# Mutations in an antibody Fv modelled against ribosomal protein L29

The target was 50S ribosomal protein L29 from Enterobacterales: MQTLPIANIEALAARRLSEQQIADVLDISLDELKKDREQLSLFRVAIRKGRAKGEAELRGALYRRAKNGDIQAYSELLRREKQQDSD

The starting Fv, with its heavy chain (HC) and light chain (LC) each numbered sequentially, was: VH: QVQLVQSGAEVKKPGSSVKVSCKASGGSFSNNRIGWVRQAPGQGLEWVGSVDLISGTANYARKFQGRVTITADKSSNIAYMELTSLRFEDTAVYYCARVFKYKIEYDPGFTVFFVKVWGQGTTVTVSS VL: QSALTQPPSASGSPGQSVTISCTGTYNDVRGIDFISWYQQHAGKVPKLMIFEAFLRASGVPDRFSGSKSGNTASLTVSGLQAEDEADYYCSSYDNSLGSIVFGGGTKLTVL

A model of the two together, with the target as the first chain:
């Protein structure tokens, strides 16, 4: 079983790179990964975790801008909170 | 994996032009931006510019604006860098490179840009 | 003169640690947060070692690590080995120039 670079996968997923882009940056063969369900699951869990961390970082940055009077950041925060509540 | 193979060494006179090719092959590399970096003898690395192999859109470092043209042939996966009005200080190894570029969305919005894969380099010598 | 300043040389003995600095010298050099590091052996092509300041590229040993503090990024090589003798370059995207920039390079000598 090959060790996946979990931290790197999470970091790149936080930037909202696609599965294929992340694999390309990290020299991961998606075709080979798909042949090993455990490895594929670890890869996709890392992506989901990274995407969540990226959203938290973005919202934190938007919050700081909104507190400083950035109307566009405030509007974006409201949009994201409304989408989360309706989900 | 992705490989970059460049055209052979060139010897040129001052005032002439050189055109270096870079063929991308192998792998399933989804990003398609090819950059060019040069290195004069005993000197450091210097960015020249880049092109998107699909769209053909190019960007150039200000130092080279007006003298460099970077193009792409999507059908063959070949990028080209042409440098005109050659001077002695243009003597260098010219690397093509597969690059990744993406933005950080939070304000102020920064860009990550790095070279992932390097070609073998093409030596261009400008001498009289 | 580069917007990213590196010491021209660094040295260490086998088994020791060495740190190479990369300091932003222009206003608005927040690209330090996303610096990349390249290794170049004499006569060879450069190789990506670190990107986004901390992330090791595939195949790079974990004795290579990146860090940052203020407007300075650092590459640390621990457990120094003879094959680590090379030139090391930092690089980032400079938003004000709209272009990538490289540091001047650091020659690492293994004593």
């Amino acid at each position: 079983m090959q060790t996946l670079p979990i931290a790197n996968i999470e970091a790149l997923a936080a930037r909202r790179l696609s599965e294929q882009q992340i694999a390309d940056v990290l020299d991961i063969s998606l075709d080979e990964l798909k042949k090993d369900r455990e490895q594929l699951s670890l890869f996709r869990v890392a992506i989901r975790k990274g995407r969540a961390k990226g959203e938290a970082e973005l919202r934190g940055a938007l919050y700081r801008r909104a507190k400083n009077g950035d109307i566009q950041a405030y509007s974006e925060l409201l949009r994201r909170e409304k989408q989360q509540d309706s989900d | 994996q992705v490989q970059l193979v460049q055209s052979g060494a060139e010897v040129k006179k001052p005032g002439s032009s050189v055109k270096v090719s870079c063929k991308a092959s192998g792998g399933s590399f989804s990003n398609n931006r090819i950059g060019w970096v040069r290195q004069a003898p005993g000197q450091g690395l210097e960015w020249v510019g880049s092109v998107d192999l699909i769209s053909g859109t190019a960007n150039y470092a200000r130092k080279f604006q007006g003298r460099v043209t970077i193009t792409a042939d999507k059908s063959s996966n070949i990028a080209y860098m042409e440098l005109t009005s050659l001077r002695f200080e243009d003597t260098a190894v010219y690397y093509c490179a597969r690059v990744f570029k993406y933005k950080i969305e939070y304000d102020p919005g920064f860009t990550v840009f790095f070279v992932k894969v390097w070609g073998q380099g093409t030596t261009v010598t400008v001498s009289s | 003169q580069s917007a990213l300043t590196q010491p021209p040389s660094a040295s260490g003995s086998p088994g020791q640690s060495v740190t190479i600095s990369c300091t932003g010298t222009y206003n608005d050099v927040r690209g330090i947060d996303f610096i990349s590091w390249y290794q170049q052996h004499a006569g060879k092509v450069p190789k990506l070692m670190i990107f986004e300041a901390f992330l090791r590229a595939s195949g790079v040993p974990d004795r290579f690590s990146g860090s940052k503090s203020g407007n300075t990024a650092s590459l640390t090589v621990s457990g120094l080995q003879a094959e680590d003798e090379a030139d090391y370059y930092c690089s980032s995207y400079d938003n004000s120039l709209g272009s990538i920039v490289f540091g001047g390079g650091t020659k690492l000598t293994v004593l």

Every structure and binding outcome below was a computed prediction rather than a measurement.

## LC A57L

Benchmarked against the starting design, which served as the first template, LC A57L ranked about equally for predicted binding. The CDR-L2 alanine had made no stable contact, and the leucine only grazed target V25. Packing elsewhere was rearranged without net benefit, and the template was kept.

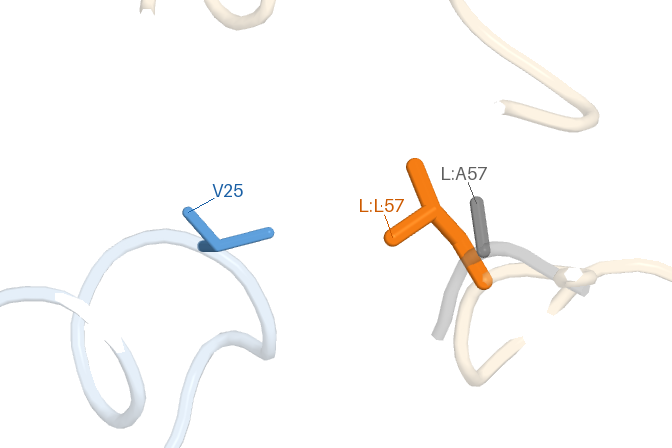
LC A57L is shown near target V25, with the old side chain in gray, the new one in orange and the target's residues in blue. In every panel, a dashed line is a polar contact in that particular model; the text counts only contacts that most of the models share.

## HC D107Q

The mutation HC D107Q seemed not to matter for predicted binding. The CDR-H3 aspartate had only brushed target R65, and the glutamine made no lasting contact, so the charge probably contributed little. The mutation was not retained.

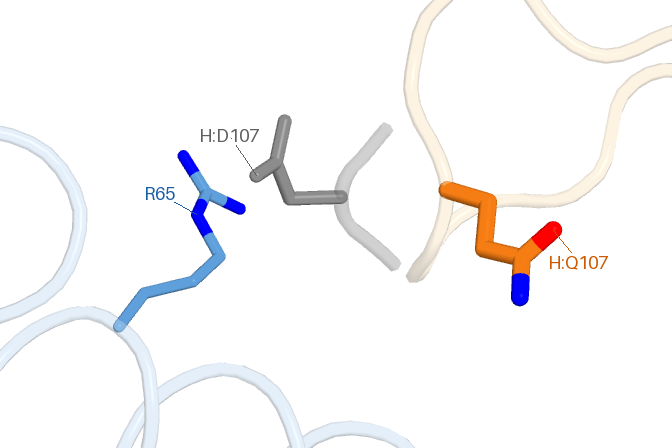
HC D107Q is shown with target R65.

## HC F100L

The HC F100L candidate's predicted affinity decreased. In CDR-H3, the phenylalanine had rested against target D24 and V25, whereas leucine reached only V25. The pose shifted, and HC F114 and HC K116 also lost their packing against that valine. The broad ring may therefore have helped to seat the loop, and it was kept.

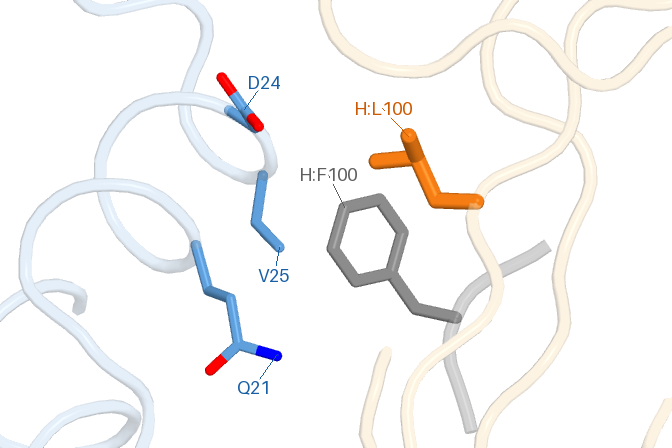
HC F100L is shown with target Q21, D24 and V25.

## HC K116R, LC A57L and LC S58Y

The candidate combining HC K116R, LC A57L and LC S58Y showed a gain in computed affinity and became the template. In CDR-H3, the arginine gave up the lysine's salt bridge to target D27, but hydrogen-bonded to the backbone of target V25 while still packing against it.

In CDR-L2, LC S58 had touched only target D27. The larger tyrosine lay against target P5 and L26, hydrogen-bonded to the L26 backbone, and used its own backbone to bond with target N8. LC L57 barely reached the target. Elsewhere, HC R98 gained a salt bridge to target D24, although HC S30 lost its backbone bond to that residue. Because the mutations arrived together, none could be credited alone.

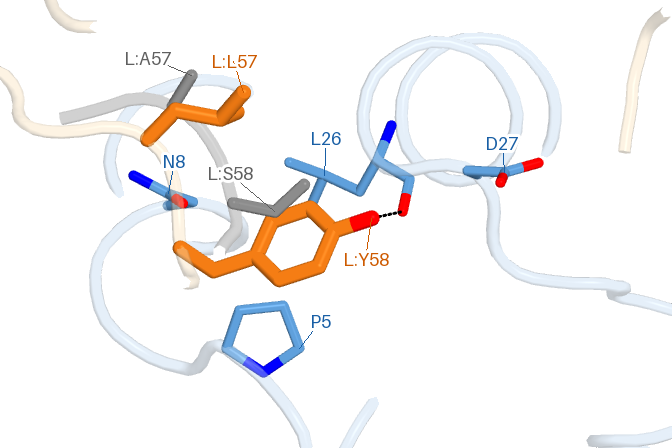
LC S58Y and LC A57L are shown with target P5, N8, L26 and D27, with the old binder superposed on the new pose.

## HC R116Y

Following HC R116Y, the modelled complex showed severely impaired binding. Tyrosine still packed against target V25 but lacked the arginine's hydrogen bond to its backbone. The salt bridge from HC R98 to target D24 also disappeared, as did the bond from LC Y58 to target L26. Packing alone thus appeared insufficient here, and arginine was retained.

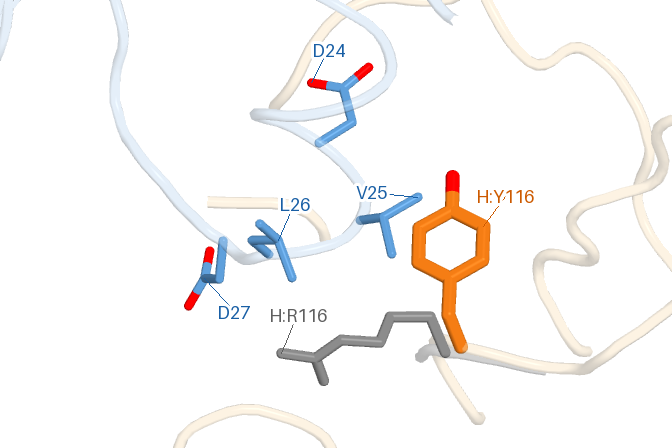
HC R116Y is shown with target D24, V25, L26 and D27.

## HC S30R, HC R116S and LC L55F

In terms of predicted binding, the candidate carrying HC S30R, HC R116S and LC L55F was greatly impaired. In the template, HC S30 of CDR-H1 had touched target Q20 and hydrogen-bonded to D24, HC R116 had held target V25, and LC L55 of CDR-L2 had rested on target A11. The candidate could not be placed reliably, so no new contacts were available to explain the loss, and it was discarded.

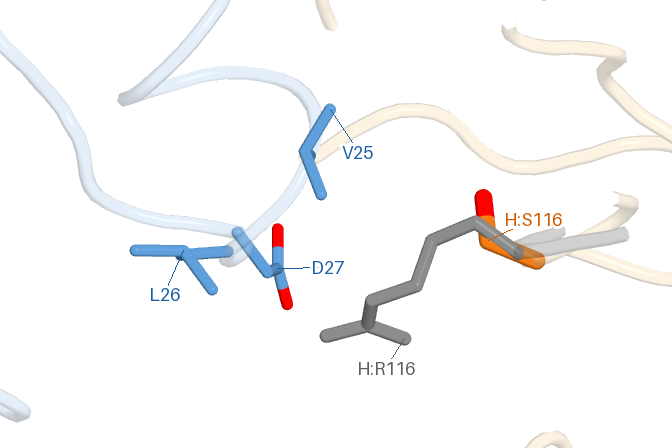
HC R116S is shown with target V25, L26 and D27.

## HC S28V, HC S30D and LC F51L

Compared with the template, the combination of HC S28V, HC S30D and LC F51L ranked lower for predicted binding and was dropped. In CDR-H1, HC V28 preserved the packing against target Q20. HC D30 lost the serine's hydrogen bond to target D24, plausibly because the carboxylates repelled each other. In the framework, LC L51 only skimmed target L12, against which the phenylalanine had packed. LC Y58 also lost its hold on target L26. Any of these changes could have contributed.

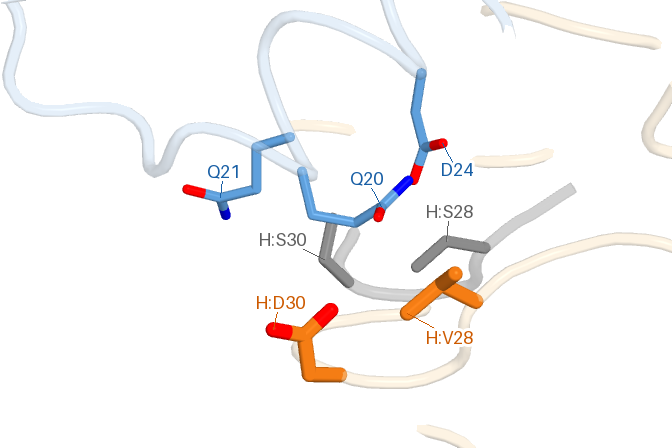
HC S30D and HC S28V are shown with target Q20, Q21 and D24.

## LC L57M

The mutation LC L57M seemed to hurt predicted binding. Methionine, like leucine, made only glancing contact with target N8 and L26, while on the other chain HC E105 stopped packing against target L58. The local contacts did not explain the result, and leucine stayed.

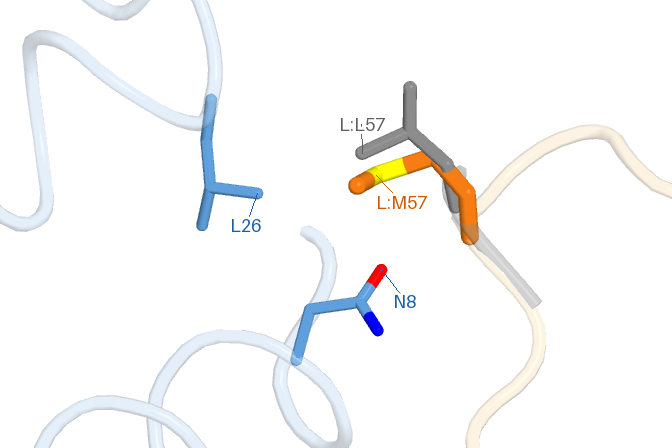
LC L57M is shown with target N8 and L26.

## LC Y58I

The LC Y58I candidate's computed affinity fell. Isoleucine kept the contact with target P5 but lost the packing against L26 and the hydrogen bonds to N8 and L26. A shorter, branched side chain without a hydroxyl probably could not span this patch, and the template kept its tyrosine.

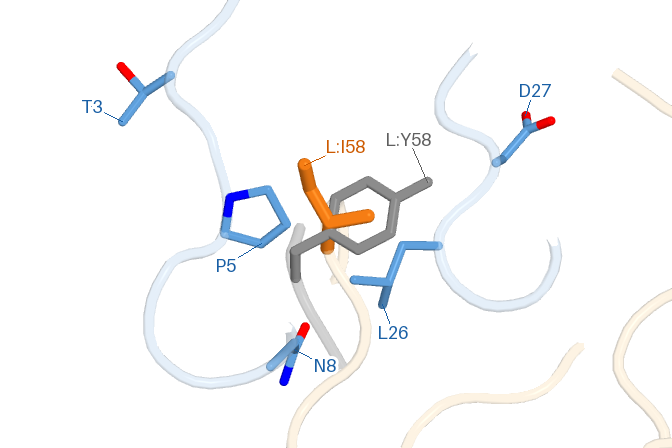
LC Y58I is shown with target T3, P5, N8, L26 and D27.

## HC R98K, HC F100I and LC Y58F

Assessed against the target, the candidate with HC R98K, HC F100I and LC Y58F showed a large loss in predicted affinity and was set aside. Although still positive, HC K98 in CDR-H3 did not reproduce the arginine's salt bridge to target D24. HC I100 also let go of that aspartate, touching only target V25. LC F58 retained the contacts with target P5 and N8 but lost those with L26, consistent with a role for the tyrosine hydroxyl. The individual costs could not be separated.

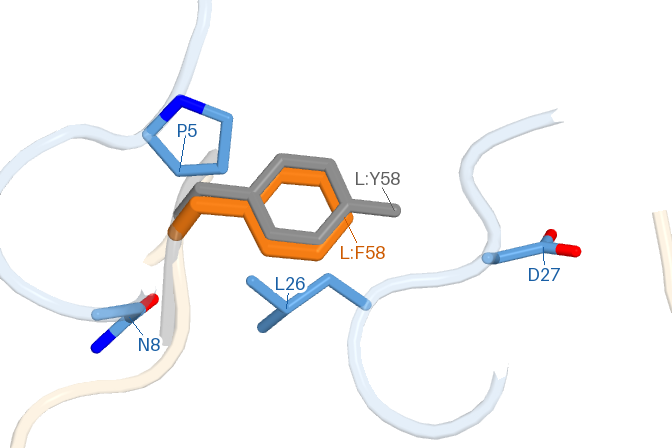
LC Y58F is shown with target P5, N8, L26 and D27.

## HC F100M

After HC F100M, the complex showed much weaker predicted binding. Like leucine and isoleucine, methionine packed against target V25 but not D24, and the salt bridge from HC R98 to that aspartate was lost too. Hydrophobicity alone apparently could not replace the flat aromatic ring, which remained in the template.

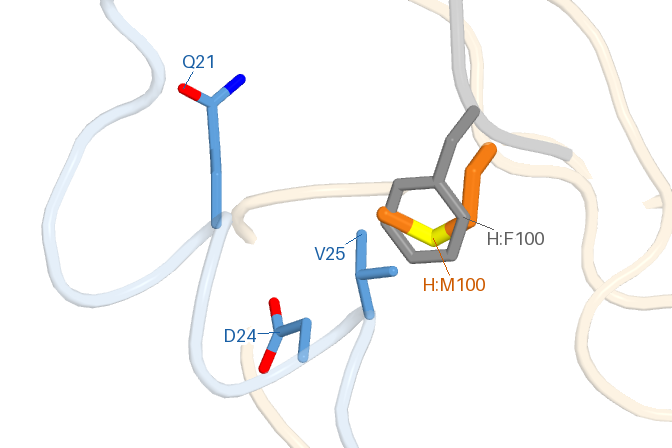
HC F100M is shown with target Q21, D24 and V25.

## HC F114G

For modelled binding, the HC F114G candidate was impaired, and it was not adopted. Removing this CDR-H3 ring abolished its packing against target V25. HC F100 also lost contact with target D24, and HC I104 with target R15, which suggested that the phenylalanine helped to support the rest of the loop.

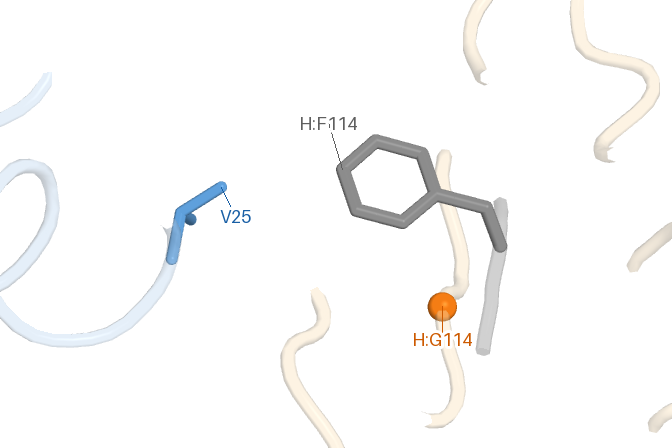
HC F114G is shown with target V25.

## HC F114S

Set against the template, HC F114S ranked far lower for predicted binding. A small polar side chain replaced the ring that had covered target V25, and no reliable binding orientation emerged. Both mutations at this position pointed to a need for nonpolar bulk, although the contacts did not reveal why serine fared worse than glycine. Phenylalanine was kept.

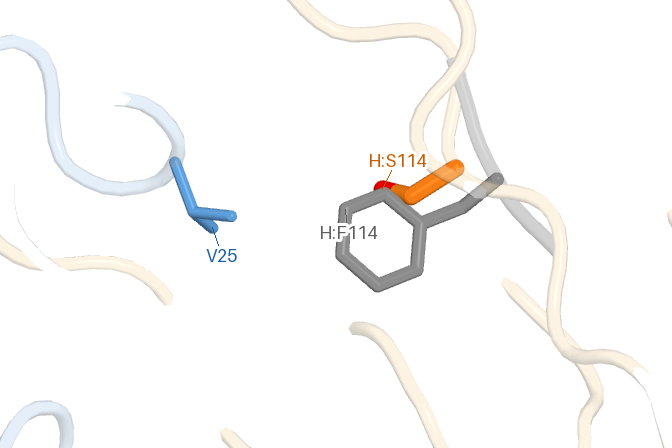
HC F114S is shown with target V25.

## HC Y102H, HC I104L and LC E52R

Together, HC Y102H, HC I104L and LC E52R seemed to hurt predicted binding severely, and the template stood. Each original residue had engaged target R15. HC Y102 and HC I104 had packed against it from CDR-H3, with the tyrosine also covering target L12 and L17, while LC E52 had formed a salt bridge from CDR-L2. Placing an arginine opposite target R15 was a plausible source of repulsion, but the candidate's placement was too uncertain to confirm this, and no mutation was tested alone.

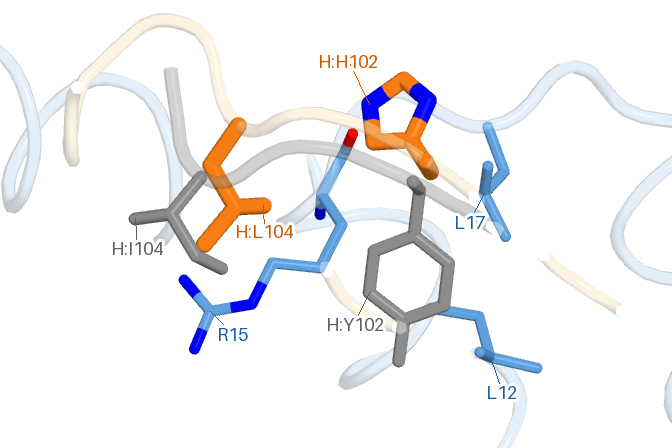
HC Y102H and HC I104L are shown with target L12, R15 and L17, with the candidate superposed on the template's pose.

## LC L57T

The LC L57T candidate's predicted affinity decreased sharply, and leucine was retained. Threonine lost only the marginal contacts with target N8 and L26, but neighbouring LC Y58 lost its packing against target P5 and its hydrogen bonds to N8 and L26, touching target Q2 instead. The effect may therefore have been indirect, through the positioning of the tyrosine. This would fit the neutrality of LC A57L before the tyrosine was present, although it left the methionine result unexplained.

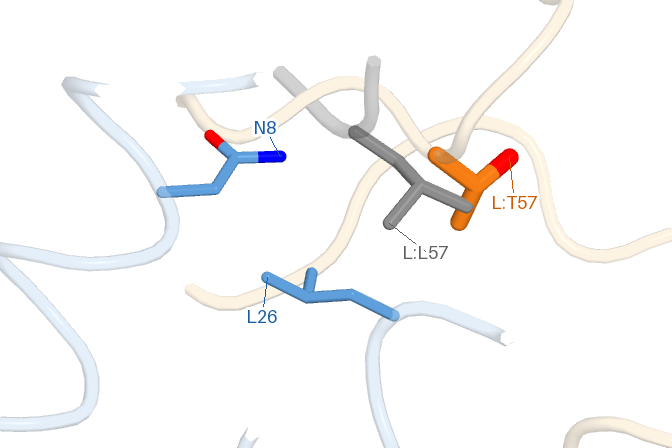
LC L57T is shown with target N8 and L26.

## HC F100K, HC R116K and LC Y58R

The candidate bearing HC F100K, HC R116K and LC Y58R registered a large loss in computed affinity and was rejected. Both lysines formed salt bridges with target D27 and hydrogen bonds to the nearby backbone. LC R58 exchanged all the tyrosine's contacts for a bond to the backbone of target T3. The pose moved, breaking the salt bridge from HC R98 to target D24 and the packing of HC Y102 against target R15. The new charge pairs apparently did not compensate.

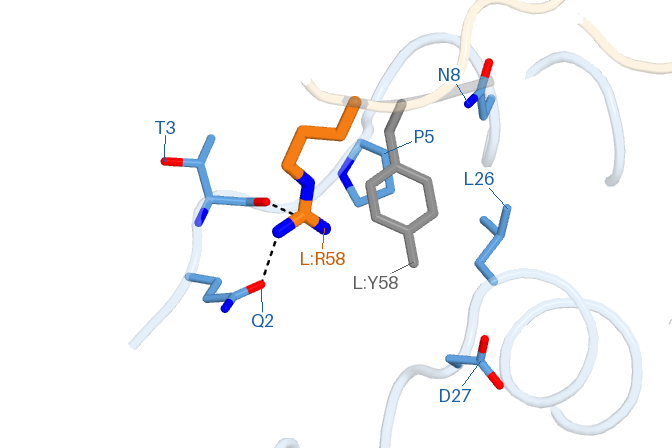
LC Y58R is shown with target Q2, T3, P5, N8, L26 and D27.

## HC Y106E

Following HC Y106E, the complex showed improved predicted binding, and this candidate became the template. The CDR-H3 tyrosine had hydrogen-bonded to target E57 and packed against E57, L58 and A61. Glutamate preserved the packing against target L58 and A61 and added salt bridges to R15 and R16. Nearby, HC E105 gained packing against target R16, and HC P108 against target R65. Pairing with the arginines probably outweighed both the lost hydrogen bond and the closeness of negatively charged target E57.

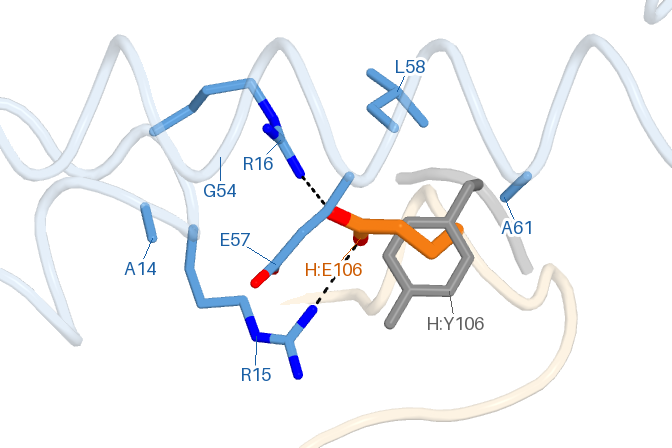
HC Y106E is shown with target A14, R15, R16, G54, E57, L58 and A61.

## HC S28R, HC E105D and HC P108Y

In predicted binding, the candidate with HC S28R, HC E105D and HC P108Y was greatly impaired, and it was not carried forward. HC R28 made no stable contact where serine had hydrogen-bonded to target Q20 and D24. HC D105 lost the glutamate's salt bridge to target R16, perhaps because it was shorter, while HC Y108 packed against target R65 as proline had. Framework residues HC Q1 and HC V2 also lost contacts with target D27. The decline could not be assigned to one mutation.

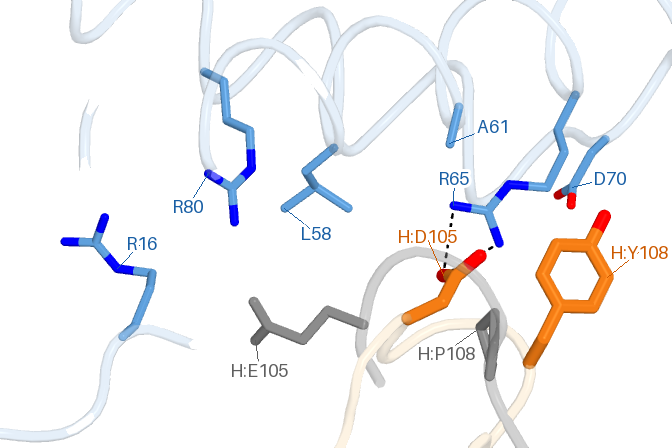
HC E105D and HC P108Y are shown with target R16, L58, A61, R65, D70 and R80.

## The final design

The best design carried HC Y106E, HC K116R, LC A57L and LC S58Y. It ranked far above the start for predicted binding, and its interface was modelled with confidence.

Its sequence was: VH: QVQLVQSGAEVKKPGSSVKVSCKASGGSFSNNRIGWVRQAPGQGLEWVGSVDLISGTANYARKFQGRVTITADKSSNIAYMELTSLRFEDTAVYYCARVFKYKIEEDPGFTVFFVRVWGQGTTVTVSS VL: QSALTQPPSASGSPGQSVTISCTGTYNDVRGIDFISWYQQHAGKVPKLMIFEAFLRLYGVPDRFSGSKSGNTASLTVSGLQAEDEADYYCSSYDNSLGSIVFGGGTKLTVL

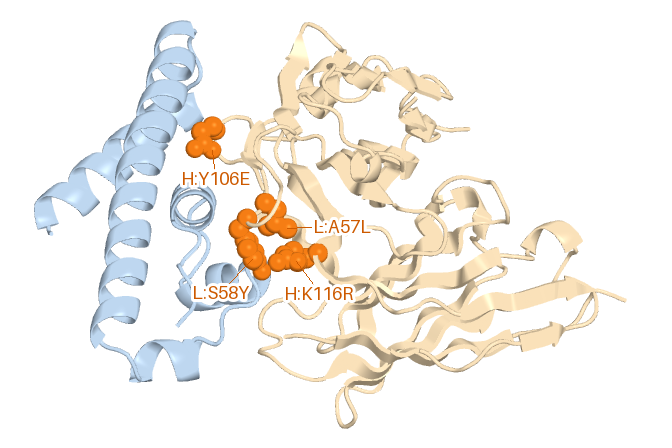
The final complex is shown with the target in pale blue, the binder in pale orange and the side chains that differ from the start as orange spheres.

## What the predictions favored

Around target D24 and V25, the predictions favored aromatic packing from HC F100 and HC F114, with an arginine at HC 116 to bond to the backbone. HC R98, HC S28 and HC S30 supplied polar partners for target D24, although they were tested only in combinations. Across target P5, N8 and L26, the preferred residue was a tyrosine at LC 58, offering both a ring and a hydroxyl, with leucine beside it at LC 57.

Target R15 and R16 were best matched by acidic side chains. The evidence was direct for HC E106 and came from combined mutations for HC E105 and LC E52, as it did for the packing of HC Y102 and HC I104. HC 107, by contrast, tolerated losing its charge.

The predictions disfavored nonaromatic residues at HC 100, small residues at HC 114, tyrosine at HC 116, methionine or threonine at LC 57, and isoleucine at LC 58. They also argued against trading aromatic packing for positive charge near target D27.